The target is a HEPN domain-containing protein from Geoalkalibacter.

Target sequence: MNAAAHEWLAKAREDLLAVEKLADDDDLTSIAAFHAQQCAEKSLKAVLEAHGQKVPRTHDLVRLNELVQGCVAVECDEDVLGELSTVYLEARYPSDLGLLPHGRPLPSDIARYRQAVKAIYDKISCFLEKP

Starting antibody Fv, numbered sequentially along each chain: VH: QVQLQQSGPGLVKPSQTLSLTCTVAGGSISSDLYYWSWIRQPAGKGLEWIGRIYYSGSTNYNPSLKSRVTISVDTSKNQFSLRLSSVTAEDTAVYYCARNKLIARRGPTYMNVWGKGTTVTVSS VL: AIRMTQSPSSLSASVGDRVTITCQASQDIRYAINWYQQKPGKAPKLLIYVMFILRTGVPSRFSGSGFGTDFTFTISSLQPEDIATYYCQQSFSTSLTFGQGTKLEIK

All structures and effects on binding described here are computed predictions, not measurements.

## Light-chain 54

Mutating light-chain leucine 54 to histidine raises predicted affinity sharply. Leucine, in CDR-L2, hydrogen-bonds to target Asp60 only through its backbone. Histidine keeps that bond and adds one from its side chain, probably suiting the carboxylate better than a hydrocarbon can. This mutant becomes the reference, the design on which further mutations are made and judged.

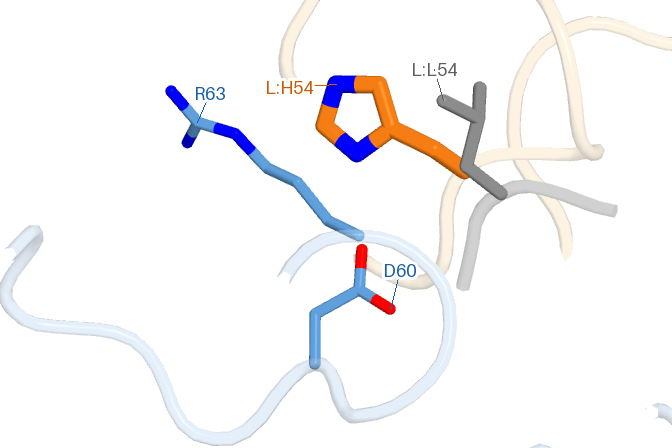
Light-chain leucine 54 (gray, old) to histidine (orange, new), with target Asp60 and Arg63 (blue). In every panel, a dashed line is a polar contact in that particular model; the text goes by what most predictions agree on, which may be fewer bonds.

## Heavy-chain 33 and light-chain 52

Heavy-chain leucine 33 to phenylalanine, with light-chain phenylalanine 52 to tyrosine, is predicted to be beneficial. Tyr52 preserves the packing against target His59, Asp60, Ser85 and Leu89 and adds hydrogen bonds to the backbones of His59 and Ser85. Phe33 only grazes target Glu83 and Arg112. The new hydroxyl is the likelier cause, although neither mutation is tested alone. Both enter the reference.

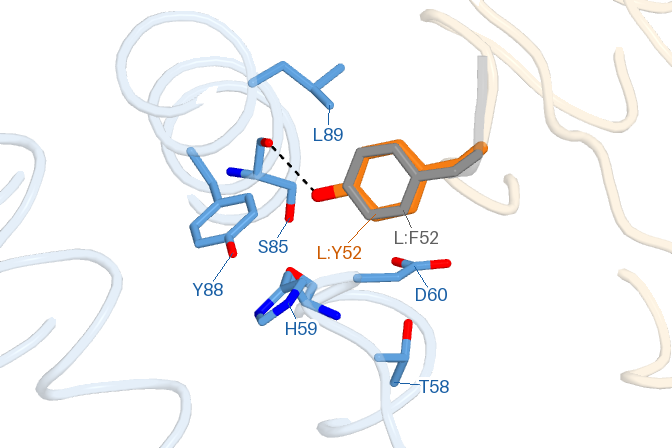
Light-chain phenylalanine 52 to tyrosine, with target His59, Asp60, Ser85 and Leu89.

## Heavy-chain 105

Heavy-chain arginine 105 to glycine is predicted to be neutral, and the reference stands. This CDR-H3 arginine hydrogen-bonds to target Ser108 and forms a salt bridge with Asp109, but lies near the like-charged Arg112. Glycine gives up attraction and repulsion together, so the two may cancel.

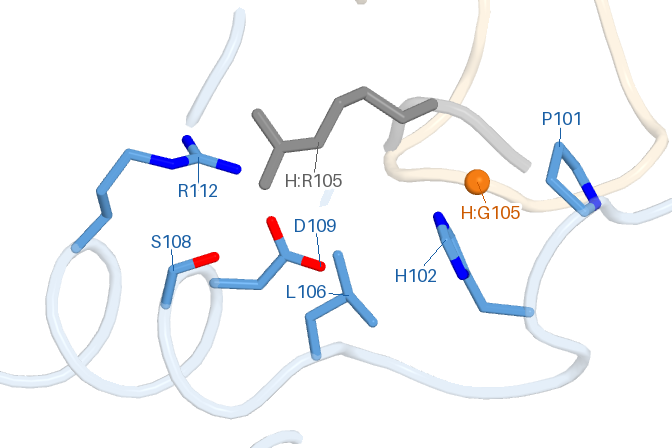
Heavy-chain arginine 105 to glycine, with target Ser108, Asp109 and Arg112.

## Light-chain 92

With light-chain phenylalanine 92 to tryptophan, predicted affinity is essentially unchanged. Neither ring holds a lasting contact with the target, so the added bulk in CDR-L3 apparently goes unused. The mutation is not retained.

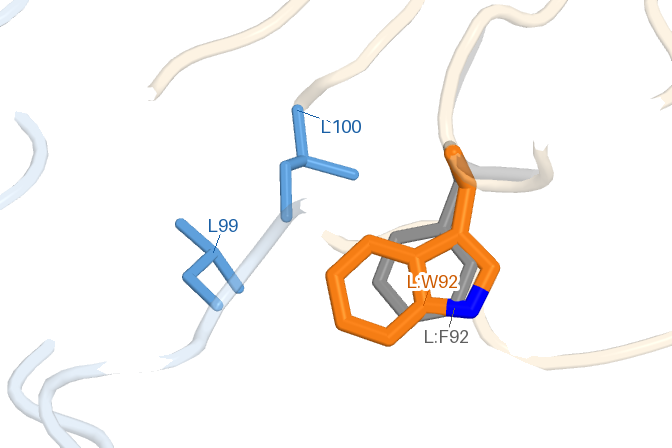
Light-chain phenylalanine 92 to tryptophan, with target Leu99 and Leu100.

## Heavy-chain 105 and 108

Combining heavy-chain arginine 105 to glutamine with proline 108 to tryptophan makes binding less likely, by the model. Glutamine trades the arginine's polar contacts for packing on target Arg104 and Pro105, while position 108 makes no stable contact either way. Heavy-chain Ile103 and Ala104 both leave target Glu83. Since glycine is tolerated at 105, losing the proline may reshape CDR-H3, though glutamine could also contribute. Both are discarded.

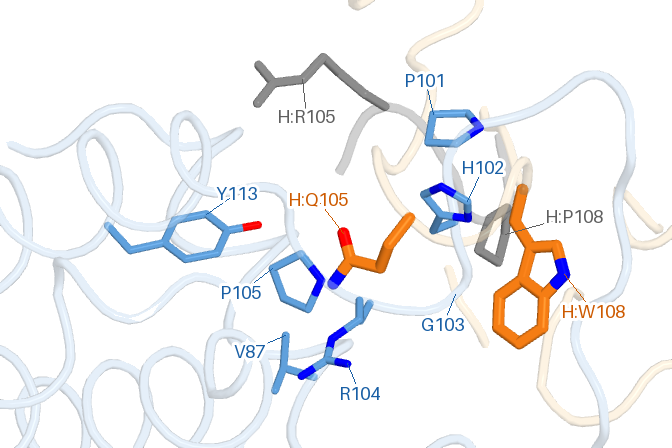
Heavy-chain arginine 105 to glutamine and proline 108 to tryptophan, with the old binder overlaid on the new pose near target Arg104 and Pro105.

## Heavy-chain 106 and light-chain 54

The modelled interface deteriorates on mutating heavy-chain arginine 106 to lysine and light-chain histidine 54 to glutamine. Lysine keeps the charge but loses the salt bridge to target Glu90 and the packing on Pro101, Arg104 and Pro105. Glutamine retains only the backbone bond to target Asp60. Either loss could be responsible, and new bonds from light-chain Arg30 and Tyr31 to Glu90 apparently fail to compensate. The reference is kept.

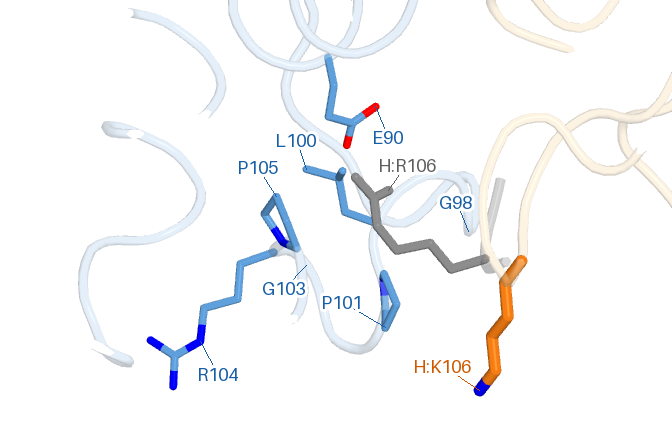
Heavy-chain arginine 106 to lysine, with target Glu90, Pro101, Arg104 and Pro105.

## Light-chain 30

Light-chain arginine 30 to histidine leaves the design about as likely to bind, by the model, and is not adopted. Arginine packs against target Tyr93 and hydrogen-bonds to its backbone, whereas histidine rests on Ser95. This CDR-L1 position seems able to exchange one loop contact for another.

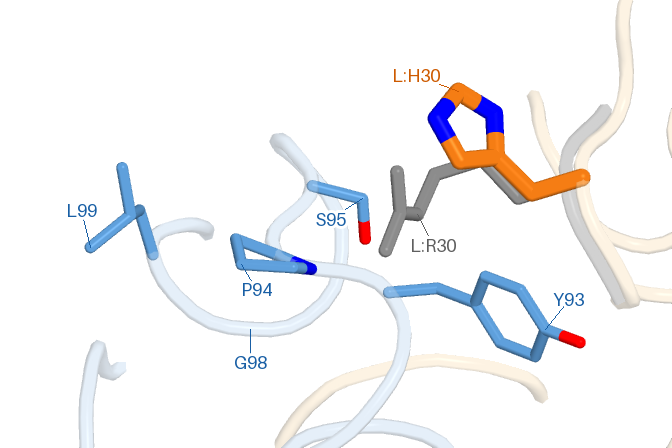
Light-chain arginine 30 to histidine, with target Tyr93, Pro94 and Ser95.

## Heavy-chain 103 and light-chain 31

Heavy-chain isoleucine 103 to tyrosine, paired with light-chain tyrosine 31 to leucine, is predicted to be strongly deleterious. Position 103 stays on target Glu83 but exchanges Thr86 for Val87, and neighbouring heavy-chain Ala104 and Arg105 lose contacts. Leu31 keeps target Leu89 but no longer reaches Tyr93. A bulky ring may crowd the helix while the smaller leucine leaves a gap, but the effects cannot be separated. Neither is kept.

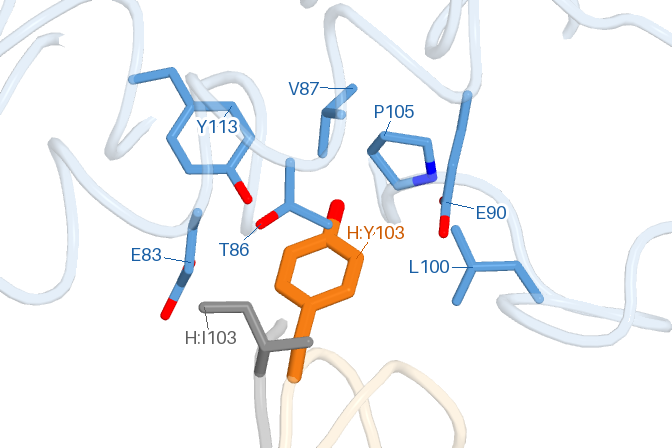
Heavy-chain isoleucine 103 to tyrosine, with target Glu83, Thr86 and Val87.

## Light-chain 55

Predicted affinity falls with light-chain arginine 55 to glycine, so the reference stands. The salt bridge to target Glu78 disappears with nothing in its place, and heavy-chain Ile103 and Ala104 slip off target Glu83. The charge pair may help to position the whole Fv.

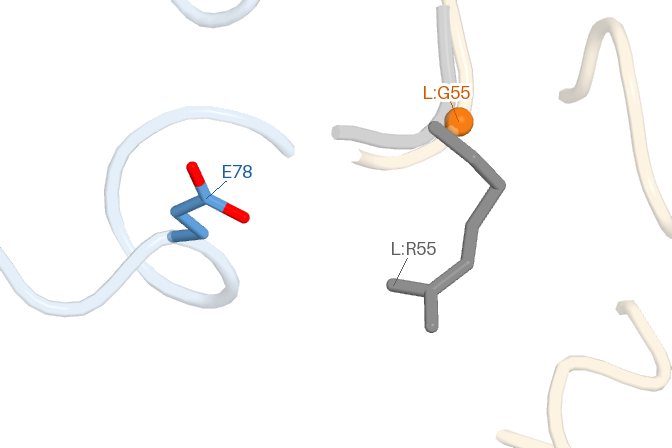
Light-chain arginine 55 to glycine, with target Glu78.

## Light-chain 56

Light-chain threonine 56 to valine improves the modelled interface and gives a new reference. Valine retains the packing and backbone hydrogen bond with target Glu78 but lacks threonine's side-chain bond. Elsewhere, heavy-chain Arg106 gains contact with target His102. These contacts do not clearly explain the gain; a nonpolar group of the same shape may simply cost less to bury.

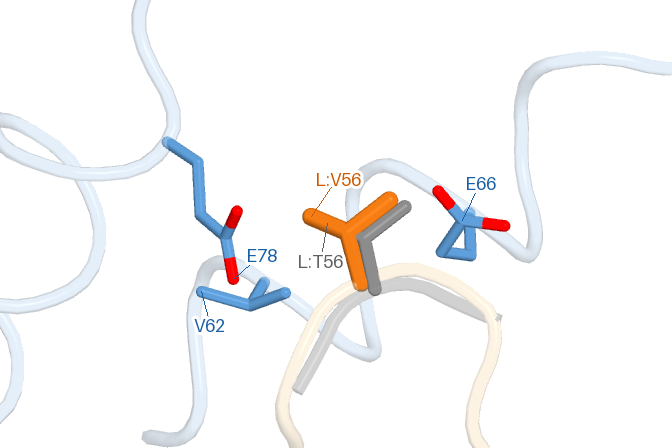
Light-chain threonine 56 to valine, with target Val62, Glu66 and Glu78.

## Heavy-chain 106 and light-chain 31

A mutant carrying heavy-chain arginine 106 to serine and light-chain tyrosine 31 to glycine is less likely to bind, by the model, and is dropped. Serine forfeits the salt bridge to target Glu90 and the packing on His102, Arg104 and Pro105. Glycine loses target Tyr93 and scarcely meets Leu89, while light-chain Arg30 also loses its bond to Tyr93. Both replacements are plausibly too small to reach their partners.

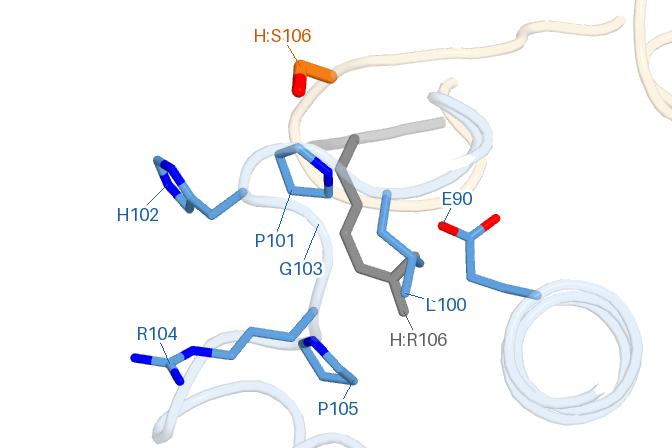
Heavy-chain arginine 106 to serine, with target Glu90, His102, Arg104 and Pro105.

## Heavy-chain 102 and 110

Together, heavy-chain leucine 102 to isoleucine and tyrosine 110 to valine lower predicted affinity, and neither is retained. Position 102 has no persistent target contact in either form, and Tyr110 only brushes target Asp79. Direct contacts therefore explain little; two β-branched residues might alter the conformation of CDR-H3.

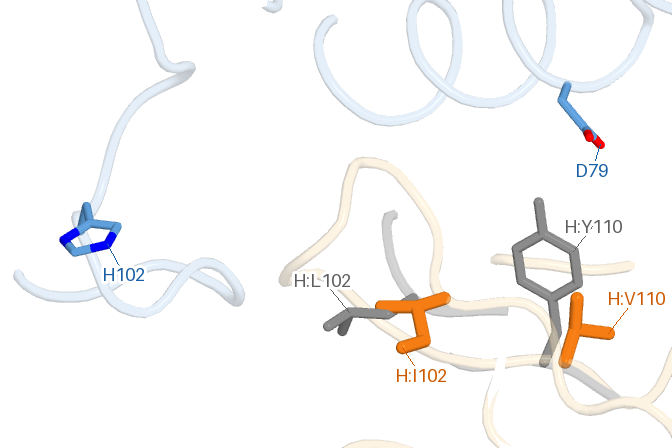
Heavy-chain leucine 102 to isoleucine and tyrosine 110 to valine, with target Asp79 and His102.

## Light-chain 55, second substitution

Light-chain arginine 55 to asparagine is predicted to be deleterious and is set aside. The salt bridge to target Glu78 is lost, as is the backbone bond from light-chain Val56 to that residue. Taken with the glycine mutant, this suggests a need for length and positive charge that polarity alone cannot meet.

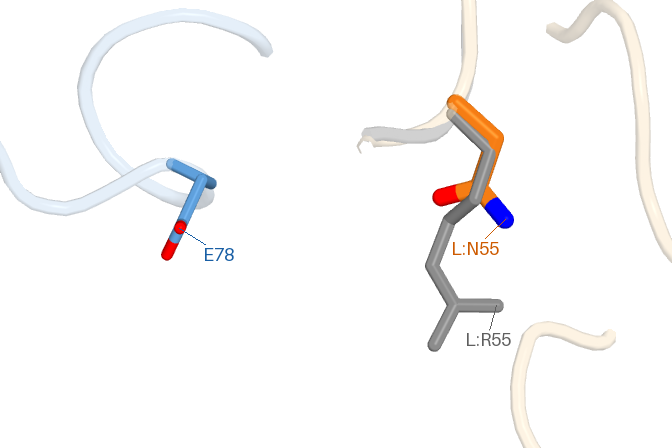
Light-chain arginine 55 to asparagine, with target Glu78.

## Heavy-chain 106 and light-chain 55

Predicted affinity falls steeply when heavy-chain arginine 106 to tyrosine accompanies light-chain arginine 55 to glycine. Tyrosine packs on target Pro101 and His102, but the salt bridges to Glu90 and Glu78 are both gone. Light-chain Tyr52 and Val56 also each lose a hydrogen bond. The drop exceeds that seen earlier for glycine alone, suggesting an added cost at 106. The reference is unchanged.

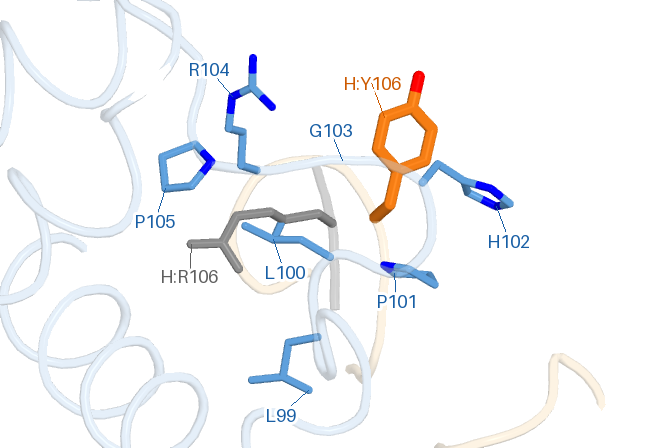
Heavy-chain arginine 106 to tyrosine, with target Pro101, His102, Arg104 and Pro105.

## Light-chain 49 and 56

Light-chain tyrosine 49 to leucine, with valine 56 to arginine, causes the modelled interface to deteriorate. Arginine keeps the contacts with target Glu78 and adds hydrogen bonds to Asn65 and the Cys76 backbone. Leucine, however, loses the framework tyrosine's packing on target Gly82, where the absence of a side chain leaves room for a ring. That loss may outweigh the new bonds, or arginine may itself fit poorly. Both are discarded.

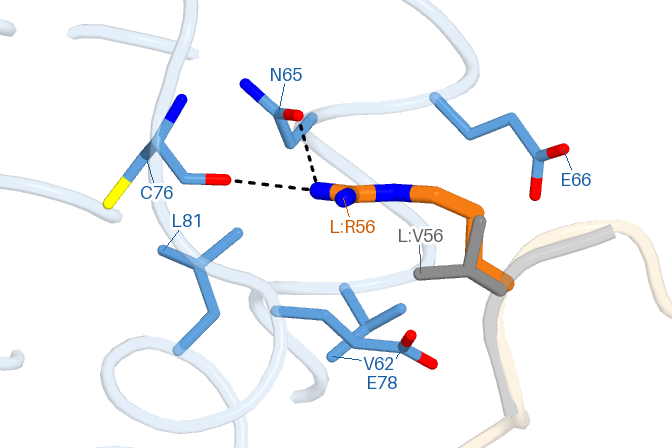
Light-chain valine 56 to arginine, with target Asn65, Cys76 and Glu78.

## Heavy-chain 101 and 104

With heavy-chain lysine 101 to arginine and alanine 104 to arginine, predicted affinity rises. Lysine forms a salt bridge only with target Glu83, whereas Arg101 bridges both Asp79 and Glu83, despite approaching target Arg112. In place of alanine's packing on Glu83, heavy-chain Arg104 pairs with target Glu90, hydrogen-bonds to Tyr113 and packs on Pro105 and Asp109. Broad guanidinium groups appear to suit this acidic surface, though their separate contributions are unknown. This mutant becomes the reference.

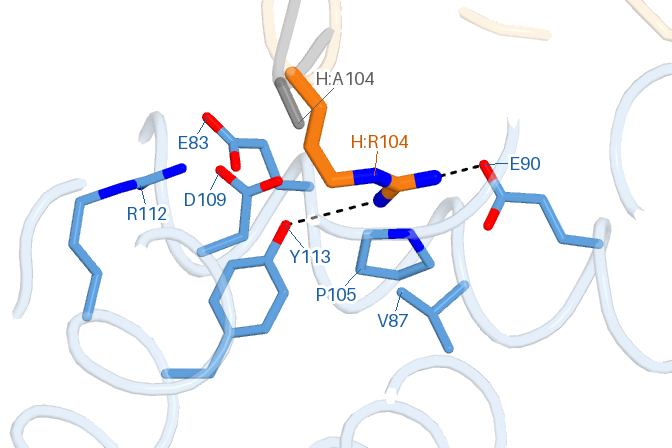
Heavy-chain alanine 104 to arginine, with target Glu90, Pro105, Asp109 and Tyr113.

## Heavy-chain 34 and 104

Heavy-chain tyrosine 34 to phenylalanine, alongside arginine 104 to lysine, is predicted to be deleterious and is not kept. Position 34 loses only a marginal contact with target Asp79. Lysine preserves the salt bridge to target Glu90 but not the contacts with Pro105, Asp109 and Tyr113. Charge alone thus seems insufficient at 104, although the Phe34 mutation may share the cost.

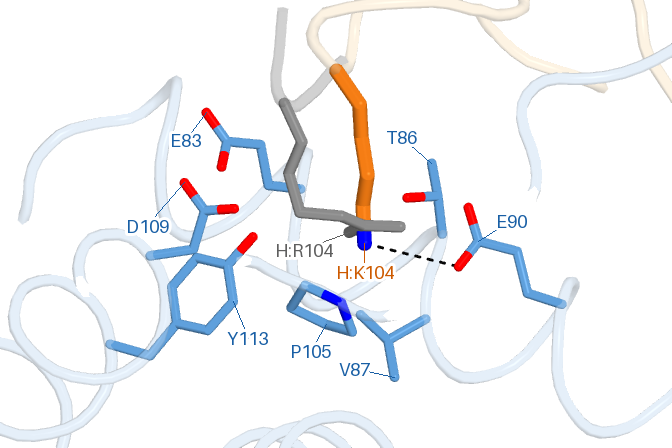
Heavy-chain arginine 104 to lysine, with target Glu90, Pro105, Asp109 and Tyr113.

## What the predictions favor

The best design carries heavy-chain Phe33, Arg101 and Arg104 with light-chain Tyr52, His54 and Val56. By the model, it is far more likely to bind than the starting Fv, and its interface is confidently predicted.

Final sequence: VH: QVQLQQSGPGLVKPSQTLSLTCTVAGGSISSDFYYWSWIRQPAGKGLEWIGRIYYSGSTNYNPSLKSRVTISVDTSKNQFSLRLSSVTAEDTAVYYCARNRLIRRRGPTYMNVWGKGTTVTVSS VL: AIRMTQSPSSLSASVGDRVTITCQASQDIRYAINWYQQKPGKAPKLLIYVMYIHRVGVPSRFSGSGFGTDFTFTISSLQPEDIATYYCQQSFSTSLTFGQGTKLEIK

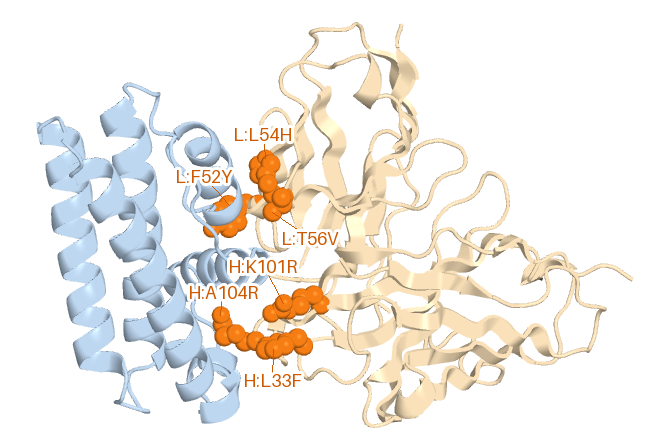
The final complex, with the target pale blue, the binder pale orange and side chains that differ from the start as orange spheres.

The predictions favor a binder that engages the target's acidic residues through CDR-L2 and CDR-H3. The best-isolated preferences are light-chain His54, hydrogen-bonding to target Asp60, and light-chain Arg55 and the compact, nonpolar Val56, both at target Glu78. Paired mutations support arginines at heavy-chain 101 and 104, facing target Asp79, Glu83 and Glu90, and a tyrosine at light-chain 52, whose hydroxyl can reach the target backbone.

Paired mutants also argue for retaining the packing of light-chain Tyr31 on target Leu89 and Tyr93, light-chain Tyr49 on Gly82, and heavy-chain Ile103 on Glu83 and Thr86, as well as heavy-chain Arg106. Light-chain 30 and 92 and heavy-chain 105 each tolerate a substitution. The changes to avoid are short, uncharged residues at light-chain 55 and, less certainly, lysine at heavy-chain 104 or 106, a bulky ring at heavy-chain 103, and changes to CDR-H3 residues that may shape the loop while making little contact themselves.